The target is ATP synthase subunit delta from Ignavibacteria.

Target sequence: MSYGKVAIRYATSFLESSIEKKTLDKATDDISVVLNAIESSSLLRRFLENPVVKTEQKKSVLREIFSKHVSADTINFIEFVVDKNRESALKDIAEKFLELKDEYSGVVRVEIKSAFELNAEQKKVIEQKFETLLNKKVVASYIVDEKVIGGFVAKVKDTVYDASIAHQLELLRQQLLKGSLLLN

Starting minibinder: EEVDFSRMSEEEFEDFFFEKFLEAVRRGDGRKAAEIFYLYHAARAARNKGDAKAYREFIRRLFGL

All structures and outcomes here are computed predictions, and none has been measured in an experiment.

The first mutant is G30→A + F37→Y. The binder's G30 only grazes target S60, V61 and E64, while its F37 rests against target S41, L44 and I65. The modelled interface improves, and this becomes the baseline. A30 now sits on target S60 and V61, and Y37 keeps only I65. Alanine may fill a small gap and steady the helix, though neither change is tested alone.

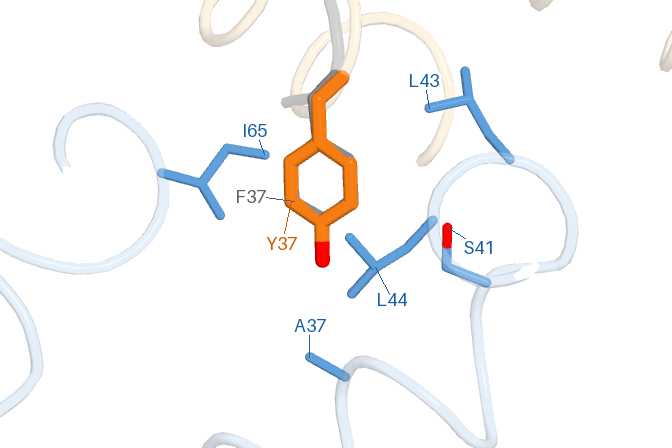
F37→Y near target S41, L44 and I65, with the old side chain gray, the new one orange and target residues blue. In every panel, a dashed line is a polar contact in that particular model; only those that persist from model to model count as bonds in the text.

Next is E14→D + F17→L, in the first helix. E14 hydrogen-bonds to target S42 and R46, and F17 brushes target L43. The modelled interface holds about level, so the baseline stays. D14 hardly reaches its partners, L17 has no lasting contact, and binder Y40 loses its hydrogen bond to target S42. These contacts seem to contribute little.

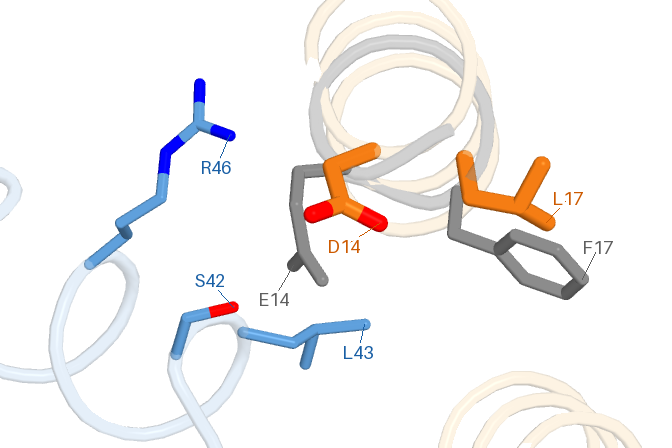
E14→D + F17→L beside target S42, L43 and R46.

V25→H + A34→I alters two helices. V25 lies against target F47, V53 and V61, with a backbone hydrogen bond to Q57, and A34 meets target E64 and I65. The modelled interface deteriorates sharply. The binder can no longer be placed reliably, so there are no new contacts to read. A polar ring in a hydrophobic patch, or crowding at position 34, could be responsible.

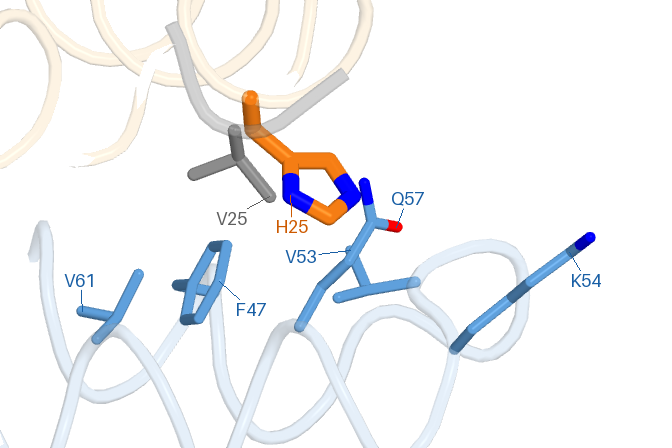
V25→H with target F47, V53, Q57 and V61.

In F21→Y + A30→F, the old phenylalanine touches target L43, F47 and V61, and the alanine touches S60 and V61. The result is a large deterioration of the modelled interface. Y21 keeps the same partners and F30 adds target Q57, but binder V25 loses target V53. The hydroxyl may be costly to bury, or the ring at 30 may wedge the chains apart.

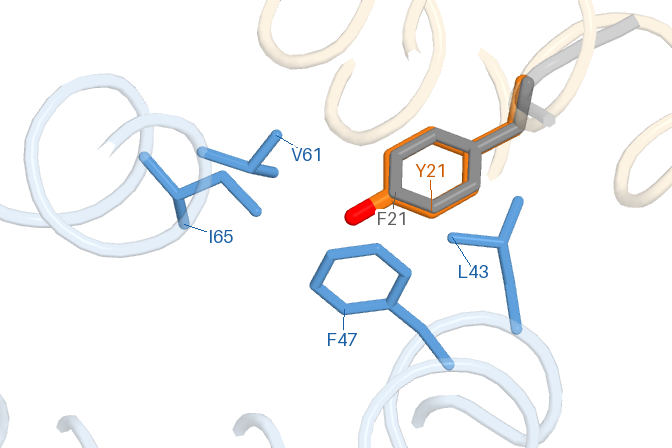
F21→Y among target L43, F47, V61 and I65.

F18→D + Y40→F replaces a ring lying on target L43, R46 and F47, and a tyrosine that touches target L43 and hydrogen-bonds to S42. Here the modelled interface deteriorates. F40 retains only L43. D18 forms a salt bridge with target R46, as does binder E14, while binder D15 loses its own. Charge pairing probably cannot repay the lost hydrophobic contact.

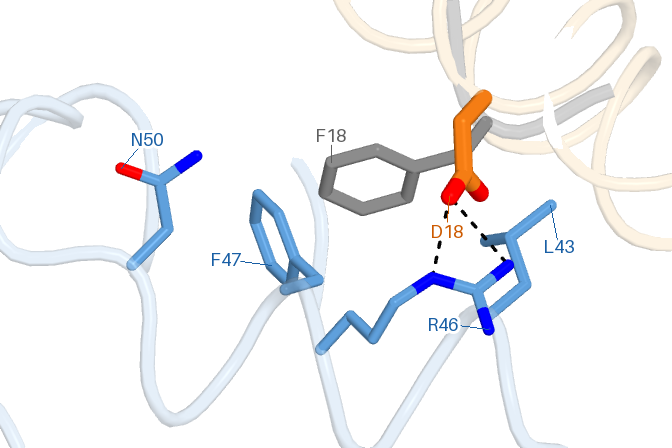
F18→D facing target L43, R46, F47 and N50.

With F21→Y + A30→G + A34→I, the outgoing residues cover target L43, F47 and V61 (from position 21), S60 and V61 (from 30), and E64 and I65 (from 34). The modelled interface deteriorates severely, leaving no trustworthy binding arrangement. Y21 and I34 have each appeared in a poor mutant already, which makes both suspects without separating their effects.

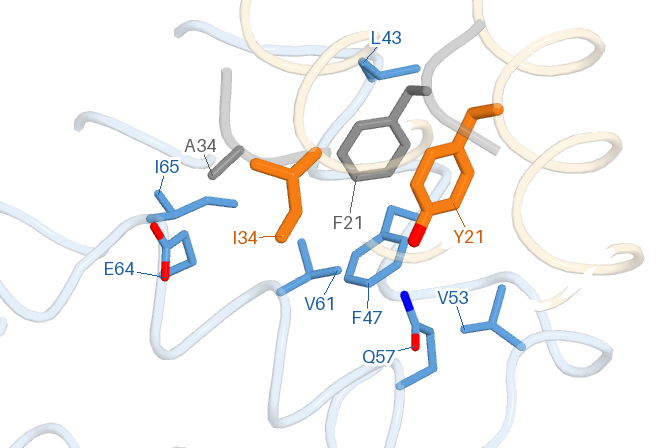
F21→Y + A34→I with target L43, F47, V61, E64 and I65.

F18→Y + A52→M pairs the ring on target L43, R46 and F47 with a third-helix residue outside the interface. This improves the modelled interface, and both changes enter the baseline. Y18 preserves the ring's contacts and adds hydrogen bonds to target N50 and the backbone of R46. M52 stays out of contact, so the hydroxyl reaching polar groups at the patch's edge is the likelier explanation.

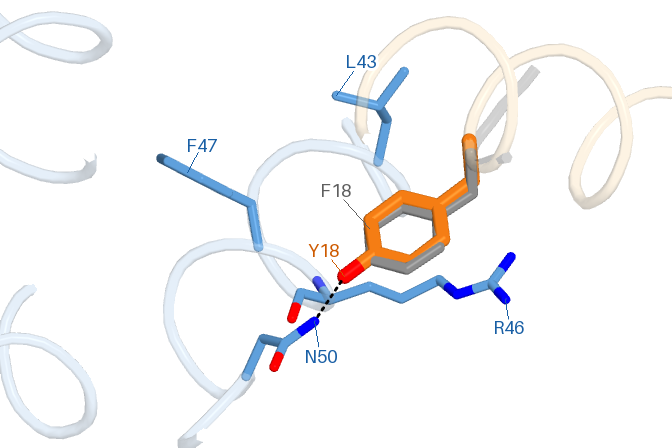
F18→Y alongside target L43, R46, F47 and N50.

Then comes F17→L + Y18→F. F17 skims target L43, while Y18 has the ring contacts and hydrogen bonds just described. The modelled interface deteriorates. L17 still skims L43 and F18 packs as before, but the hydrogen bonds vanish and binder Y40 slips off target L43. Since L17 was tolerated earlier, the missing hydroxyl is the probable cause.

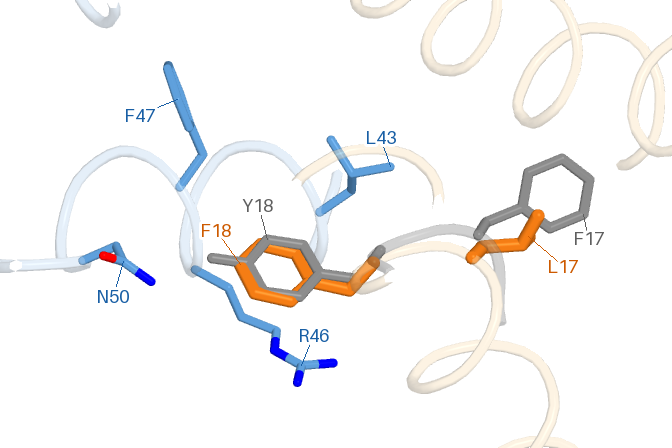
F17→L + Y18→F near target L43, R46, F47 and N50.

E14→V + F21→W + Y38→N spans the interface. E14 hydrogen-bonds to target S42, and F21 sits on target L43, F47 and V61. Y38 leans on target I65 and hydrogen-bonds to its backbone and to H69. A steep deterioration of the modelled interface follows. V14 touches target R46, W21 spreads onto target L44 and I65, and N38 loses contact. Tryptophan may be oversized despite its extra contacts, and asparagine looks too short.

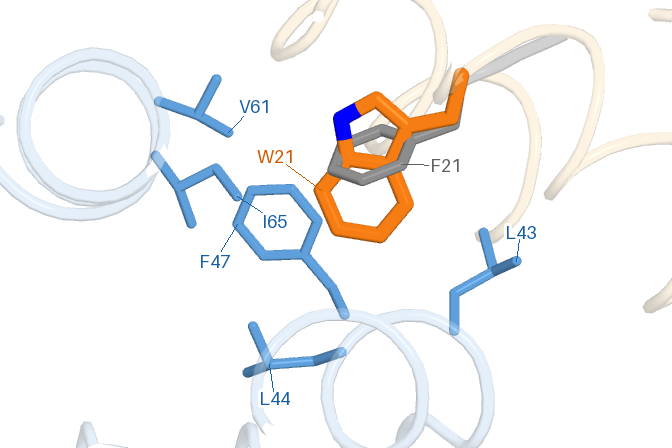
F21→W among target L43, L44, F47, V61 and I65.

In Y18→E + A34→Y + Y40→T, the original residues meet target L43, R46, F47 and N50 (from 18), E64 and I65 (from 34), and L43 (from 40). The modelled interface deteriorates greatly. E18 holds only target R46, with a salt bridge, and T40 scarcely reaches target L43. Y34 keeps alanine's partners, but binder Y38 loses target I65 and H69. Plausibly, bulk at 34 displaces that neighbour, compounding the loss of the ring at 18.

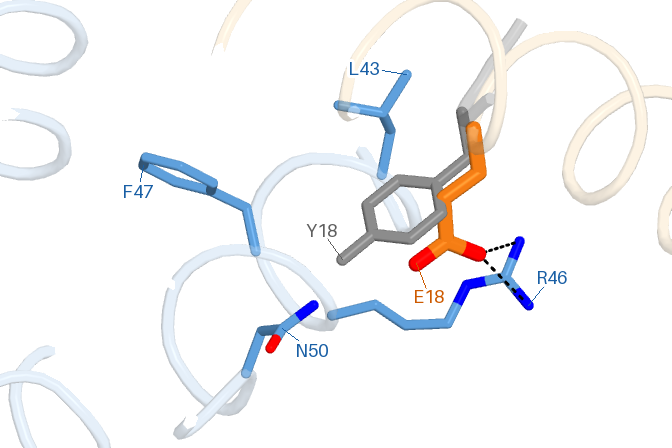
Y18→E opposite target L43, R46, F47 and N50.

E1→S + Y38→F + G64→A combines two non-contacting positions near the binder's ends with the tyrosine that engages target I65 and H69. The modelled interface improves, making this the baseline. F38 still rests on I65 without the hydrogen bonds, and binder S1 and A64 make no lasting contact. The contacts alone don't explain the gain. The hydroxyl may not have repaid its desolvation, or alanine may stabilize the third helix.

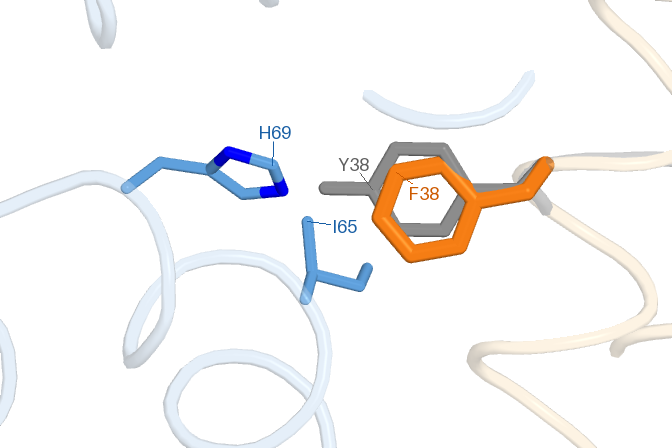
Y38→F next to target I65 and H69.

D15→Y + Y18→T changes a salt-bridge partner of target R46 and the tyrosine spanning target L43, R46, F47 and N50. With this pair, the modelled interface deteriorates. Y15 finds no stable partner, and T18 only grazes target L43 and R46. Threonine is probably too short for the patch, and the lost charge pair may add to the cost.

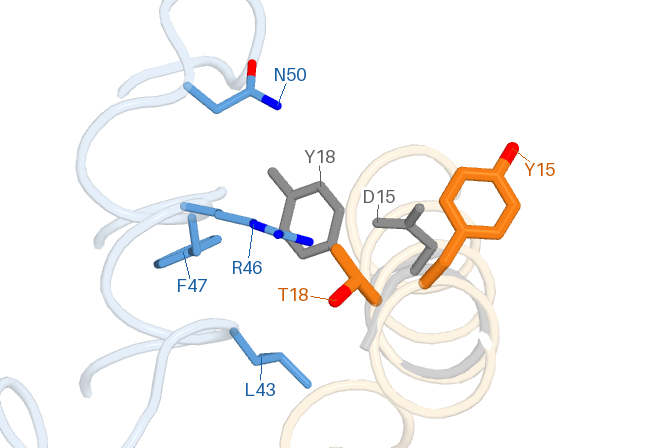
D15→Y + Y18→T with target L43, R46, F47 and N50.

A30→W + R31→N + Y40→F runs along the second helix, where A30 touches target S60 and V61, R31 brushes target E64, and Y40 meets target L43. The modelled interface deteriorates. N31 and F40 behave much like their predecessors. W30 adds target Q57 and E64, while binder V25 shifts from target V53 toward Q57. The same V53 contact disappeared with F30, suggesting that large rings here disturb nearby packing.

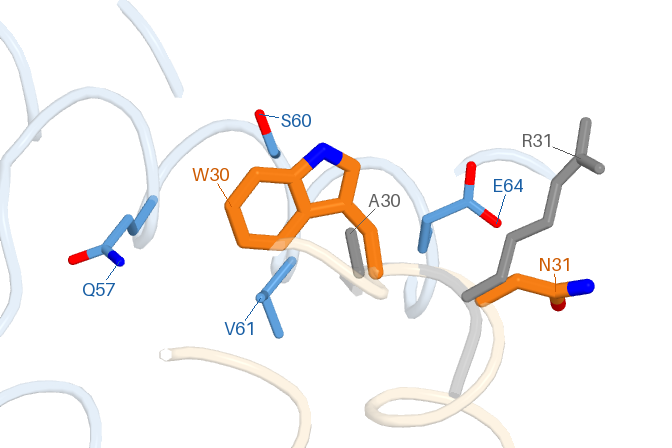
A30→W + R31→N beside target Q57, S60, V61 and E64.

F21→Q + A30→H swaps the ring on target L43, F47 and V61 and the methyl on target S60 and V61 for polar groups. This mutant's modelled interface deteriorates. Q21 makes only faint contact with target L43 and F47. H30 reaches target Q57 and hydrogen-bonds to S60, yet binder V25 again loses target V53. The new bond apparently cannot offset the thinner hydrophobic packing.

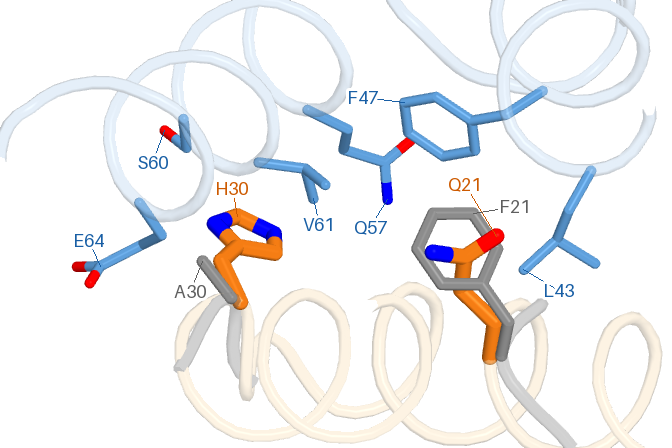
F21→Q + A30→H with target L43, F47, Q57, S60 and V61.

Y18→F + F21→L + Y37→V involves aromatics that contact target L43, R46, F47 and N50 (from 18), L43, F47 and V61 (from 21), and I65 (from 37). Against the baseline, the modelled interface deteriorates. F18 lacks the hydrogen bonds, L21 keeps only target F47, and V37 still meets target I65. Binder F38 loses I65, and binder H41 its hydrogen bond to target S41. The smaller side chains likely leave the interface underfilled.

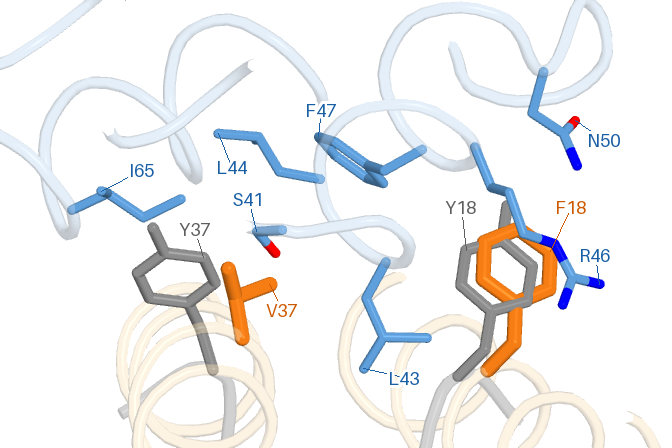
Y18→F + Y37→V near target L43, R46, F47, N50 and I65.

In F17→M + Y18→L + A33→K, F17 starts at the fringe of target L43, Y18 on target L43, R46, F47 and N50, and A33 against target V61. The modelled interface deteriorates drastically, and the binder's placement becomes too uncertain to assign contacts. Forcing a long, charged lysine against valine could be to blame, as could losing the tyrosine.

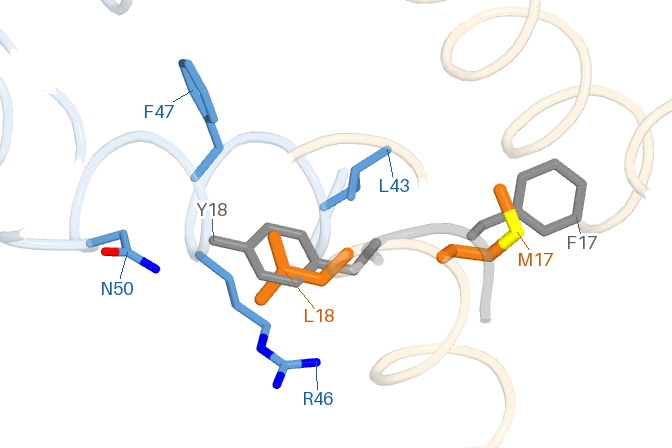
F17→M + Y18→L with target L43, R46, F47 and N50.

The best design overall carries E1→S + F18→Y + G30→A + F37→Y + Y38→F + A52→M + G64→A. Its modelled interface is confidently predicted and greatly improved over the start.

Final sequence: SEVDFSRMSEEEFEDFFYEKFLEAVRRGDARKAAEIYFLYHAARAARNKGDMKAYREFIRRLFAL

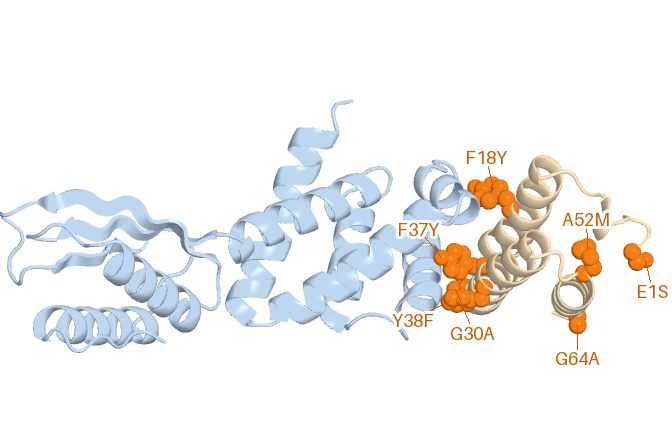
The final complex, with the target pale blue, the binder pale orange and side chains that differ from the start as orange spheres.

For this target, the predictions favor a binder that closely covers the hydrophobic strip of L43, F47, V53, V61 and I65. On the binder's first helix, that means phenylalanine at 21, valine at 25 and tyrosine at 18, whose hydroxyl reaches target N50 and the R46 backbone. On the second, they favor small alanines at 30, 33 and 34, followed by aromatics: Y37 and F38 on target I65, and Y40 on target L43. At the edge, binder D15 pairs with target R46, and binder H41 hydrogen-bonds to target S41.

Because the changes came in groups, what to avoid is an inference. The predictions disfavor mutants with bulky or charged residues at the three alanine positions, non-aromatic residues at 18, histidine at 25, or a larger, smaller or more polar replacement for F21. Extra salt bridges and hydrogen bonds do not appear to compensate for disturbed hydrophobic packing.